# Nanobody variants against a Hyphomicrobiales DUF5615 domain-containing protein

Target sequence: MKFLIDECLHTSLVAVAQAHGHDCFHVNWLGLSGETDWDLMPRIIEEDFTFVTNNARDFRKLYAREDLHAGLVIIVPQVLPALQRDLFSLILQDLAGAQDMVNEVIEVTLDGEEAVLTRHSLPEA

Starting nanobody: QLQLVESGGGLVQAGGSMRLSCAASRNILLVIIGWHRQAPGKQRELVAKIRVDIIEYADSVKGRFTISRDNTKNTVYLQMNSLKVEDTAVYYCAAQFYLRPKEYWGQGTQVTVSS

Computed backbone of the complex, before any changes:
Amino acid sequence: MKFLIDECLHTSLVAVAQAHGHDCFHVNWLGLSGETDWDLMPRIIEEDFTFVTNNARDFRKLYAREDLHAGLVIIVPQVLPALQRDLFSLILQDLAGAQDMVNEVIEVTLDGEEAVLTRHSLPEA
Amino acid sequence: QLQLVESGGGLVQAGGSMRLSCAASRNILLVIIGWHRQAPGKQRELVAKIRVDIIEYADSVKGRFTISRDNTKNTVYLQMNSLKVEDTAVYYCAAQFYLRPKEYWGQGTQVTVSS
């Protein structure tokens, strides 16, 4: 898969994706820092990125309006880079063997000290 | 409250193989899980540790032991190959939550390697 890491997440997530055999870019490295969510979406769709963000509210709405997309990953907790890497690694382990995330959304949250992964589709079936 | 139950121990001849299991009572996705062992008259030592996808081994077991995790079963495994008499010990599963110092321990399982 080809991941794009949102500005709000640490650049070290790129190496995590690469260690799992994926292509990965960060918005800062593509000169996309400071783009509005609205302006970023066309680039995400055109380039077939699987997008990674912690902004659940805005991107759930945006992706609900996209008939076809390469997937959305949401790391909901606002945490330090070390835990961001662990949570992203858990998602990548869950995706092992999958070819794509077409119209899928994976979210990770913390319930106390437990990580909880959820999968769903957007747009909703 | 996390409970850990080890299984799979027993008697094995040197050069043999054995697989230990540690079943957790709760979700272990973000739990640090390790196998420790204590031989008679010795201090307890770390054998292998897994945190998400980061794995560490004691030098004495590298290349012979493999730690793995099945998140759907909340279970961690220790595959022990090329067993030596000095691997004889009680093996304990231990867990620590990522954000807490508190450790949880299983009851232990005996592994005996005969020559």

The site on this DUF5615 domain-containing protein has a helical part (His20, Leu83, Asp86, Leu87, Ser89, Leu90 and Gln93) beside a strand and loop segment running from Leu110 to Leu117. It offers hydrophobic surface at the leucines and Ala115, and negative charge at Asp86, Glu113 and Glu114. The starting nanobody places CDR2 against the helices, while CDR1 and CDR3 reach both parts.

All structures and effects here come from a structure prediction model, and real binding may differ. Residues are numbered sequentially along each chain, without an antibody scheme. Each design makes one swap in the incumbent, the best nanobody so far, and is compared with it.

## Design 1: Asp53 to Thr

Swapping Asp53 to Thr in CDR2 has a negative predicted effect. Aspartate hydrogen bonds to the target's His20, whereas the threonine variant cannot be placed with confidence. A neutral, branched side chain may be a poorer partner for histidine than a carboxylate is. The starting design remains the incumbent.

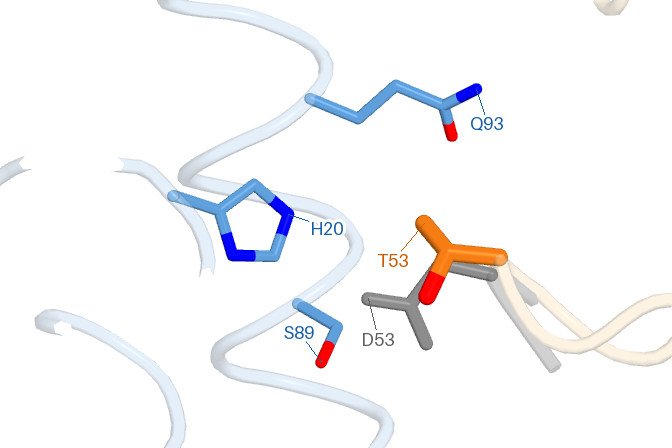
Asp53 to Thr, with the old side chain in gray, the new one in orange, and target residues His20, Ser89 and Gln93 in blue. Each close-up shows one of several predicted models, with close polar atoms joined by dashes; the text follows the consensus of the predictions, so the two can differ.

## Design 2: Val52 to Asn

With Val52 to Asn, also in CDR2, predicted affinity falls sharply. Valine rests against the target's Asp86, Ser89 and Leu90, and its backbone hydrogen bonds to Gln93. Asparagine yields no reliable binding mode, plausibly because its polar amide cannot supply the same nonpolar packing. Valine stays.

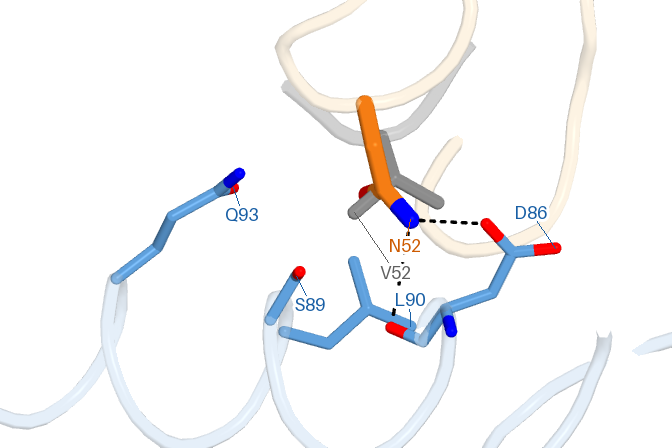
Val52 to Asn beside the target's Asp86, Ser89, Leu90 and Gln93.

## Design 3: Asn27 to Tyr

The CDR1 swap Asn27 to Tyr is far inferior by the score and is dropped. Asparagine hydrogen bonds to the backbone of the target's Ala115; with tyrosine, the nanobody's position becomes uncertain. Bonding to a strand backbone takes precise distance and direction, which the much longer aromatic side chain probably cannot match.

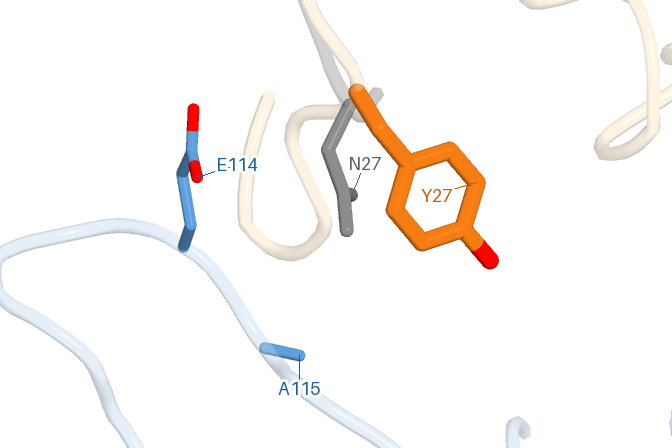
Asn27 to Tyr, laid onto the incumbent's pose, near target residues Glu114 and Ala115.

## Design 4: Val52 to Ser

Changing Val52 to Ser is expected to reduce affinity greatly, so the incumbent stands. No dependable complex replaces the one in which valine meets the target's Asp86, Ser89 and Leu90. Serine is small, so crowding is an unlikely cause. Loss of hydrophobic surface would account for both this result and the asparagine one.

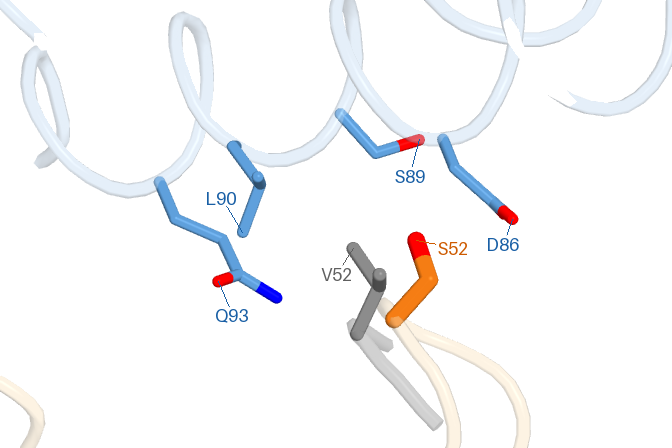
Val52 to Ser, superimposed on the incumbent's pose, with the target's Asp86, Ser89, Leu90 and Gln93.

## Design 5: Asp53 to His

Predicted binding is reduced when the swap is Asp53 to His. The variant is too uncertainly placed to show whether anything replaces the hydrogen bond to the target's His20. Histidine, like threonine, can form hydrogen bonds, which suggests that aspartate's charge or shape matters beyond simple polarity. Asp53 is retained.

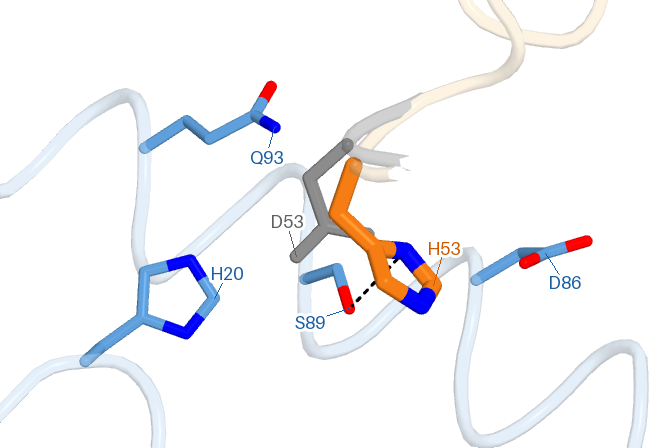
Asp53 to His among target residues His20, Asp86, Ser89 and Gln93.

## Design 6: Leu99 to His

Leu99 to His, in CDR3, leaves predicted binding essentially unchanged. Leucine only grazes the target's Glu113, and histidine finds no lasting partner. Elsewhere, the backbone hydrogen bond from the nanobody's Val52 to the target's Gln93 disappears, with no evident net cost. Position 99 seems peripheral in this design, and the incumbent keeps its leucine.

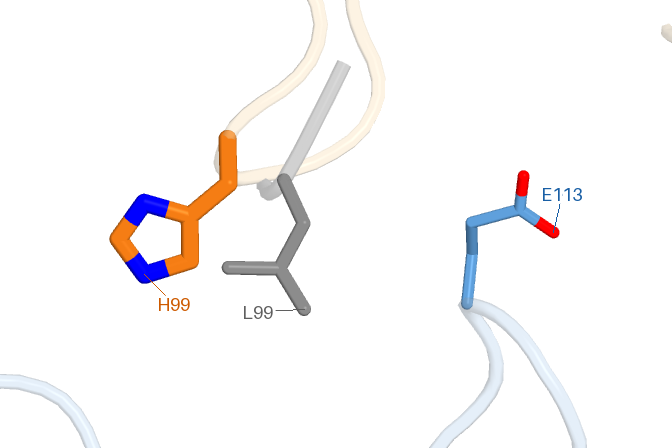
Leu99 to His, shown with the target's Glu113.

## Design 7: Leu29 to Phe

The predicted effect of Leu29 to Phe in CDR1 is strongly negative. Leucine lies against the target's Leu90 and Ala115, spanning helix and strand, while phenylalanine leaves the docking unresolved. Both side chains are hydrophobic, so the likely difficulty is fitting a larger, rigid ring into that space. The swap is set aside.

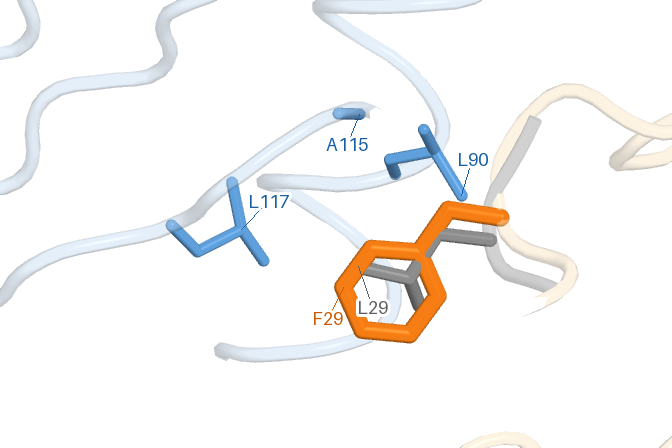
Leu29 to Phe next to target residues Leu90, Ala115 and Leu117.

## Design 8: Phe97 to Tyr

With Phe97 to Tyr in CDR3, predicted affinity rises, and this design becomes the incumbent. Either ring leans on the target's Glu113, so the contacts do not explain the gain. The added hydroxyl may suit the polar, acidic surroundings, although no new hydrogen bond from it is seen.

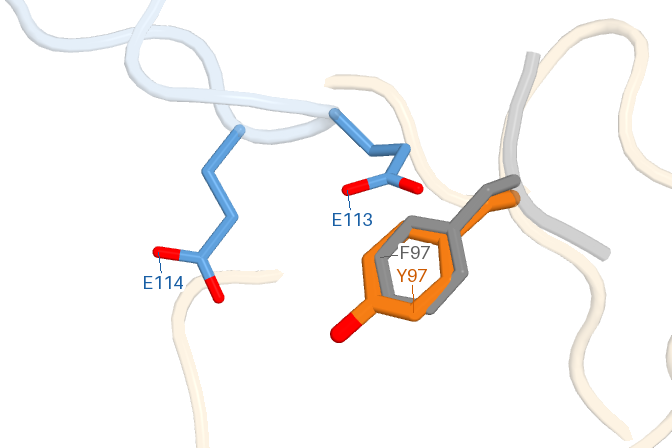
Phe97 to Tyr alongside the target's Glu113 and Glu114.

## Design 9: Tyr97 to Ser

Tyr97 to Ser greatly reduces predicted binding, and tyrosine carries forward. The incumbent's ring sits against the target's Glu113, but the serine variant has no trustworthy placement. A hydroxyl alone is apparently insufficient, and the position probably needs a side chain large enough to reach and cover the glutamate.

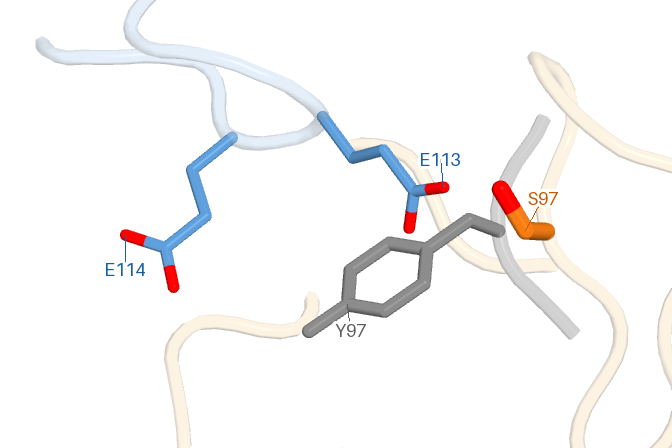
Tyr97 to Ser, with Glu113 and Glu114 of the target.

## Design 10: Leu30 to Phe

Predicted affinity falls steeply with Leu30 to Phe, which is not kept. This CDR1 leucine nestles among the target's Leu83, Leu87, Leu90 and Ala115, the hydrophobic heart of the site. With phenylalanine, the model cannot settle on a binding arrangement. As at position 29, shape seems to matter as well as hydrophobicity, and the ring may be too bulky.

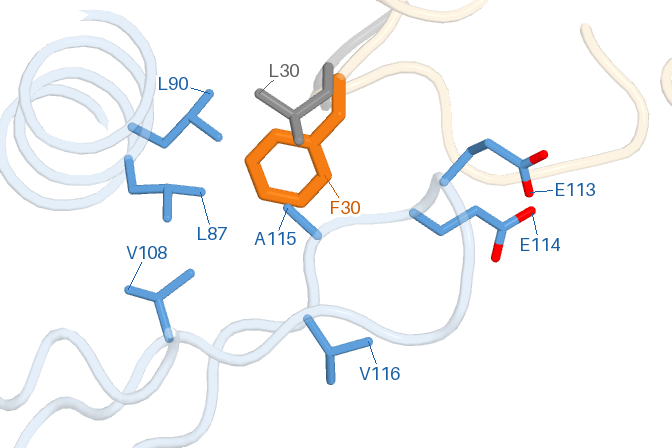
Leu30 to Phe, overlaid on the incumbent's pose, with target residues including Leu87, Leu90, Val108 and Ala115.

## Design 11: Asn27 to Tyr

Made in the incumbent carrying Tyr97, Asn27 to Tyr again has a strongly negative predicted effect. Here asparagine touches the target's Glu114 as well as bonding to the Ala115 backbone, and the tyrosine variant once more lacks a credible pose. The repeated result points to a local requirement in CDR1 that the CDR3 swap does not relieve. Asn27 stays.

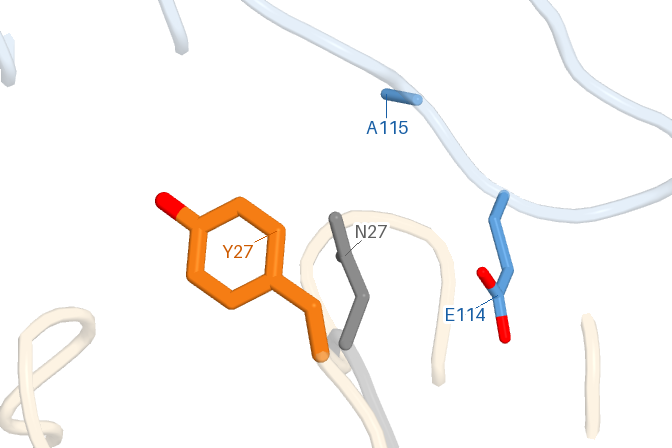
Asn27 to Tyr, laid onto the pose of the Tyr97 incumbent, beside the target's Glu114 and Ala115.

## Design 12: Asp53 to Leu

By the score, Asp53 to Leu is far inferior, and the incumbent holds. Leucine is branched much like aspartate, but its side chain cannot hydrogen bond to the target's His20, and the resulting complex is uncertain. The penalty exceeds those of threonine and histidine, though against a different incumbent. This fits a position that prefers a carboxylate and tolerates a nonpolar group least.

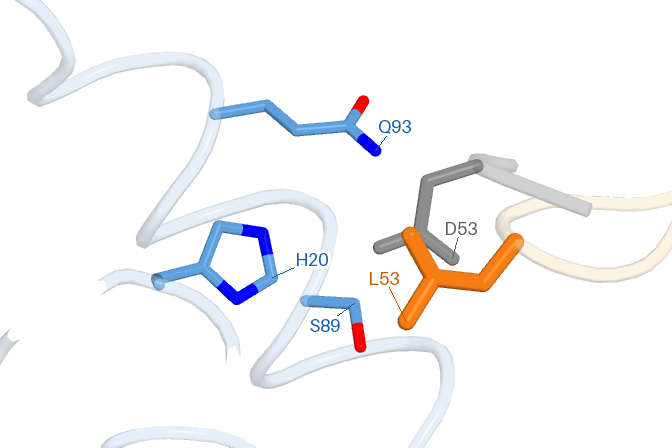
Asp53 to Leu near His20, Ser89 and Gln93 of the target.

## Design 13: Val52 to Ala

Val52 to Ala is expected to reduce affinity by a wide margin and is discarded. Alanine is nonpolar but lacks the branches that valine can set against the target's Asp86, Ser89 and Leu90, and no convincing pose emerges. Together with asparagine and serine, it suggests that position 52 needs both hydrophobic character and sufficient bulk.

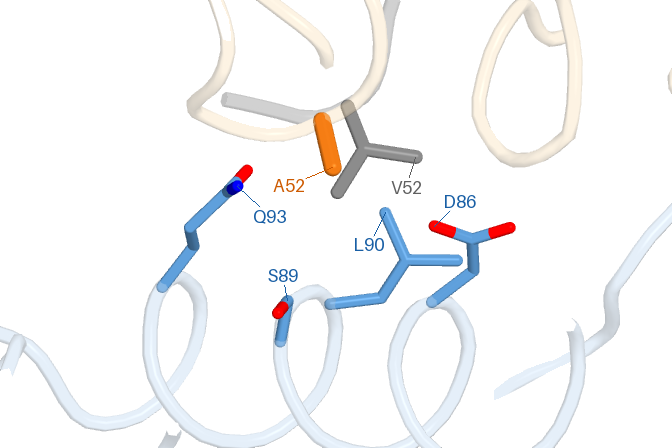
Val52 to Ala with target residues Asp86, Ser89, Leu90 and Gln93.

## Design 14: Tyr98 to Gly

For Tyr98 to Gly in CDR3, predicted binding is much reduced, leaving the incumbent in place. Tyrosine contacts the target's Leu83, although its hydrogen bond to Asp86 in the starting design is not seen in the incumbent. The glycine variant cannot be docked reliably. Removing the side chain takes away packing surface and may also make the loop too flexible.

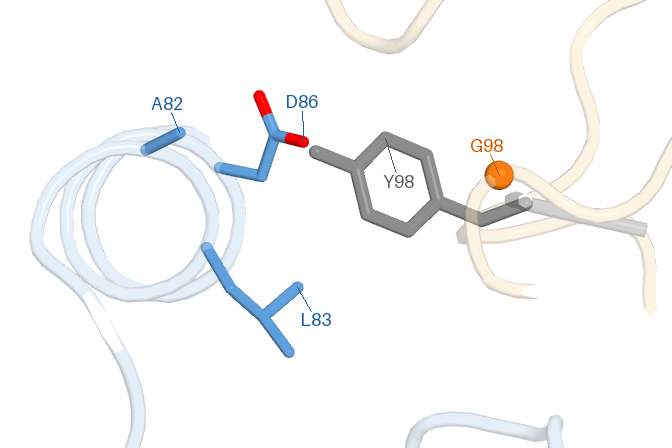
Tyr98 to Gly beside the target's Ala82, Leu83 and Asp86.

## Design 15: Tyr98 to Ile

Tyr98 to Ile is superior by the score and becomes the incumbent. Isoleucine gives up tyrosine's contact with the target's Leu83 and only brushes Asp86. The gains appear elsewhere: the nanobody's Leu99 now lies against the target's Leu110 and Glu113, and framework residue Asn71 hydrogen bonds to the target's Gln93. A beta-branched residue restricts the backbone where glycine frees it, so isoleucine may hold CDR3 in a shape that seats the nanobody better.

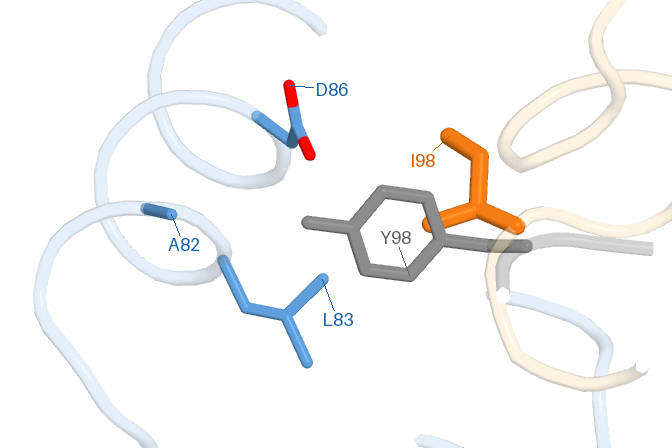
Tyr98 to Ile, shown with target residues Ala82, Leu83 and Asp86.

## Design 16: Tyr97 to Arg

Predicted affinity stays about level with Tyr97 to Arg, so the incumbent keeps tyrosine. Arginine preserves the packing against the target's Glu113 and adds salt bridges to Glu113 and Glu114. These bring no net benefit, perhaps because desolvating the charges and ordering a flexible side chain offset the attraction.

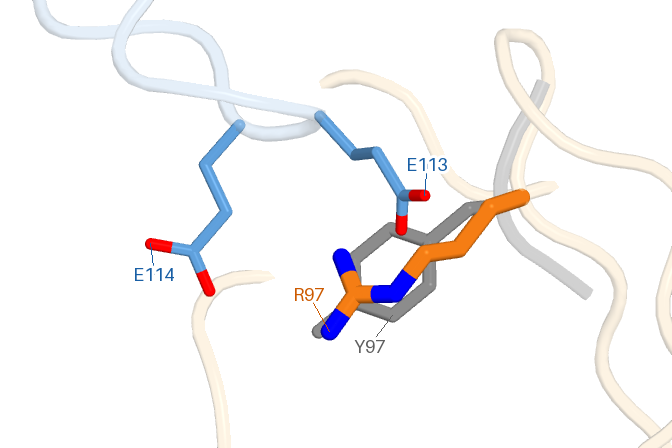
Tyr97 to Arg next to the target's Glu113 and Glu114.

## The resulting nanobody

The best of the series is design 15, which carries Phe97 to Tyr and Tyr98 to Ile. It is far superior to the starting design by the score, and its interface is predicted with moderate confidence.

Final sequence: QLQLVESGGGLVQAGGSMRLSCAASRNILLVIIGWHRQAPGKQRELVAKIRVDIIEYADSVKGRFTISRDNTKNTVYLQMNSLKVEDTAVYYCAAQYILRPKEYWGQGTQVTVSS

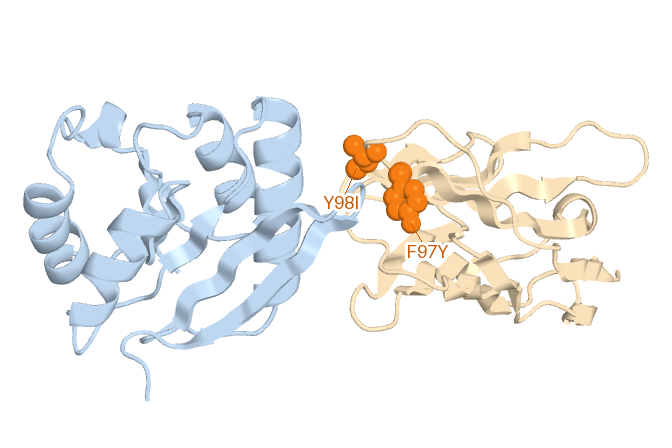
The whole final complex, with the target in pale blue, the nanobody in pale orange, and the side chains from Phe97 to Tyr and Tyr98 to Ile as orange spheres.

## What this target wants from a binder

The predictions favor a closely fitted aliphatic core, with the nanobody's Leu29, Leu30 and Val52 covering the surface formed by the target's Leu83, Leu87, Leu90 and Ala115. Short polar side chains flank it: Asn27 bonds to the target's Ala115 backbone, and Asp53 to the target's His20 and, in the final design, Ser89. The nanobody's Arg26, Arg51 and Arg100 pair with the target's Glu114, Asp86 and Glu113 respectively, though no swap tests their contribution.

In CDR3, the predictions favor a large side chain with a polar end at position 97, where tyrosine and arginine do about equally well against the target's Glu113. At position 98 they favor isoleucine, apparently for the contacts it allows Leu99 and Asn71 to make.

They argue against aromatic rings at positions 27, 29 and 30, smaller or polar residues at 52, and replacing the carboxylate at 53, especially with a nonpolar group. Very small residues at 97 or 98 also sharply lower predicted affinity.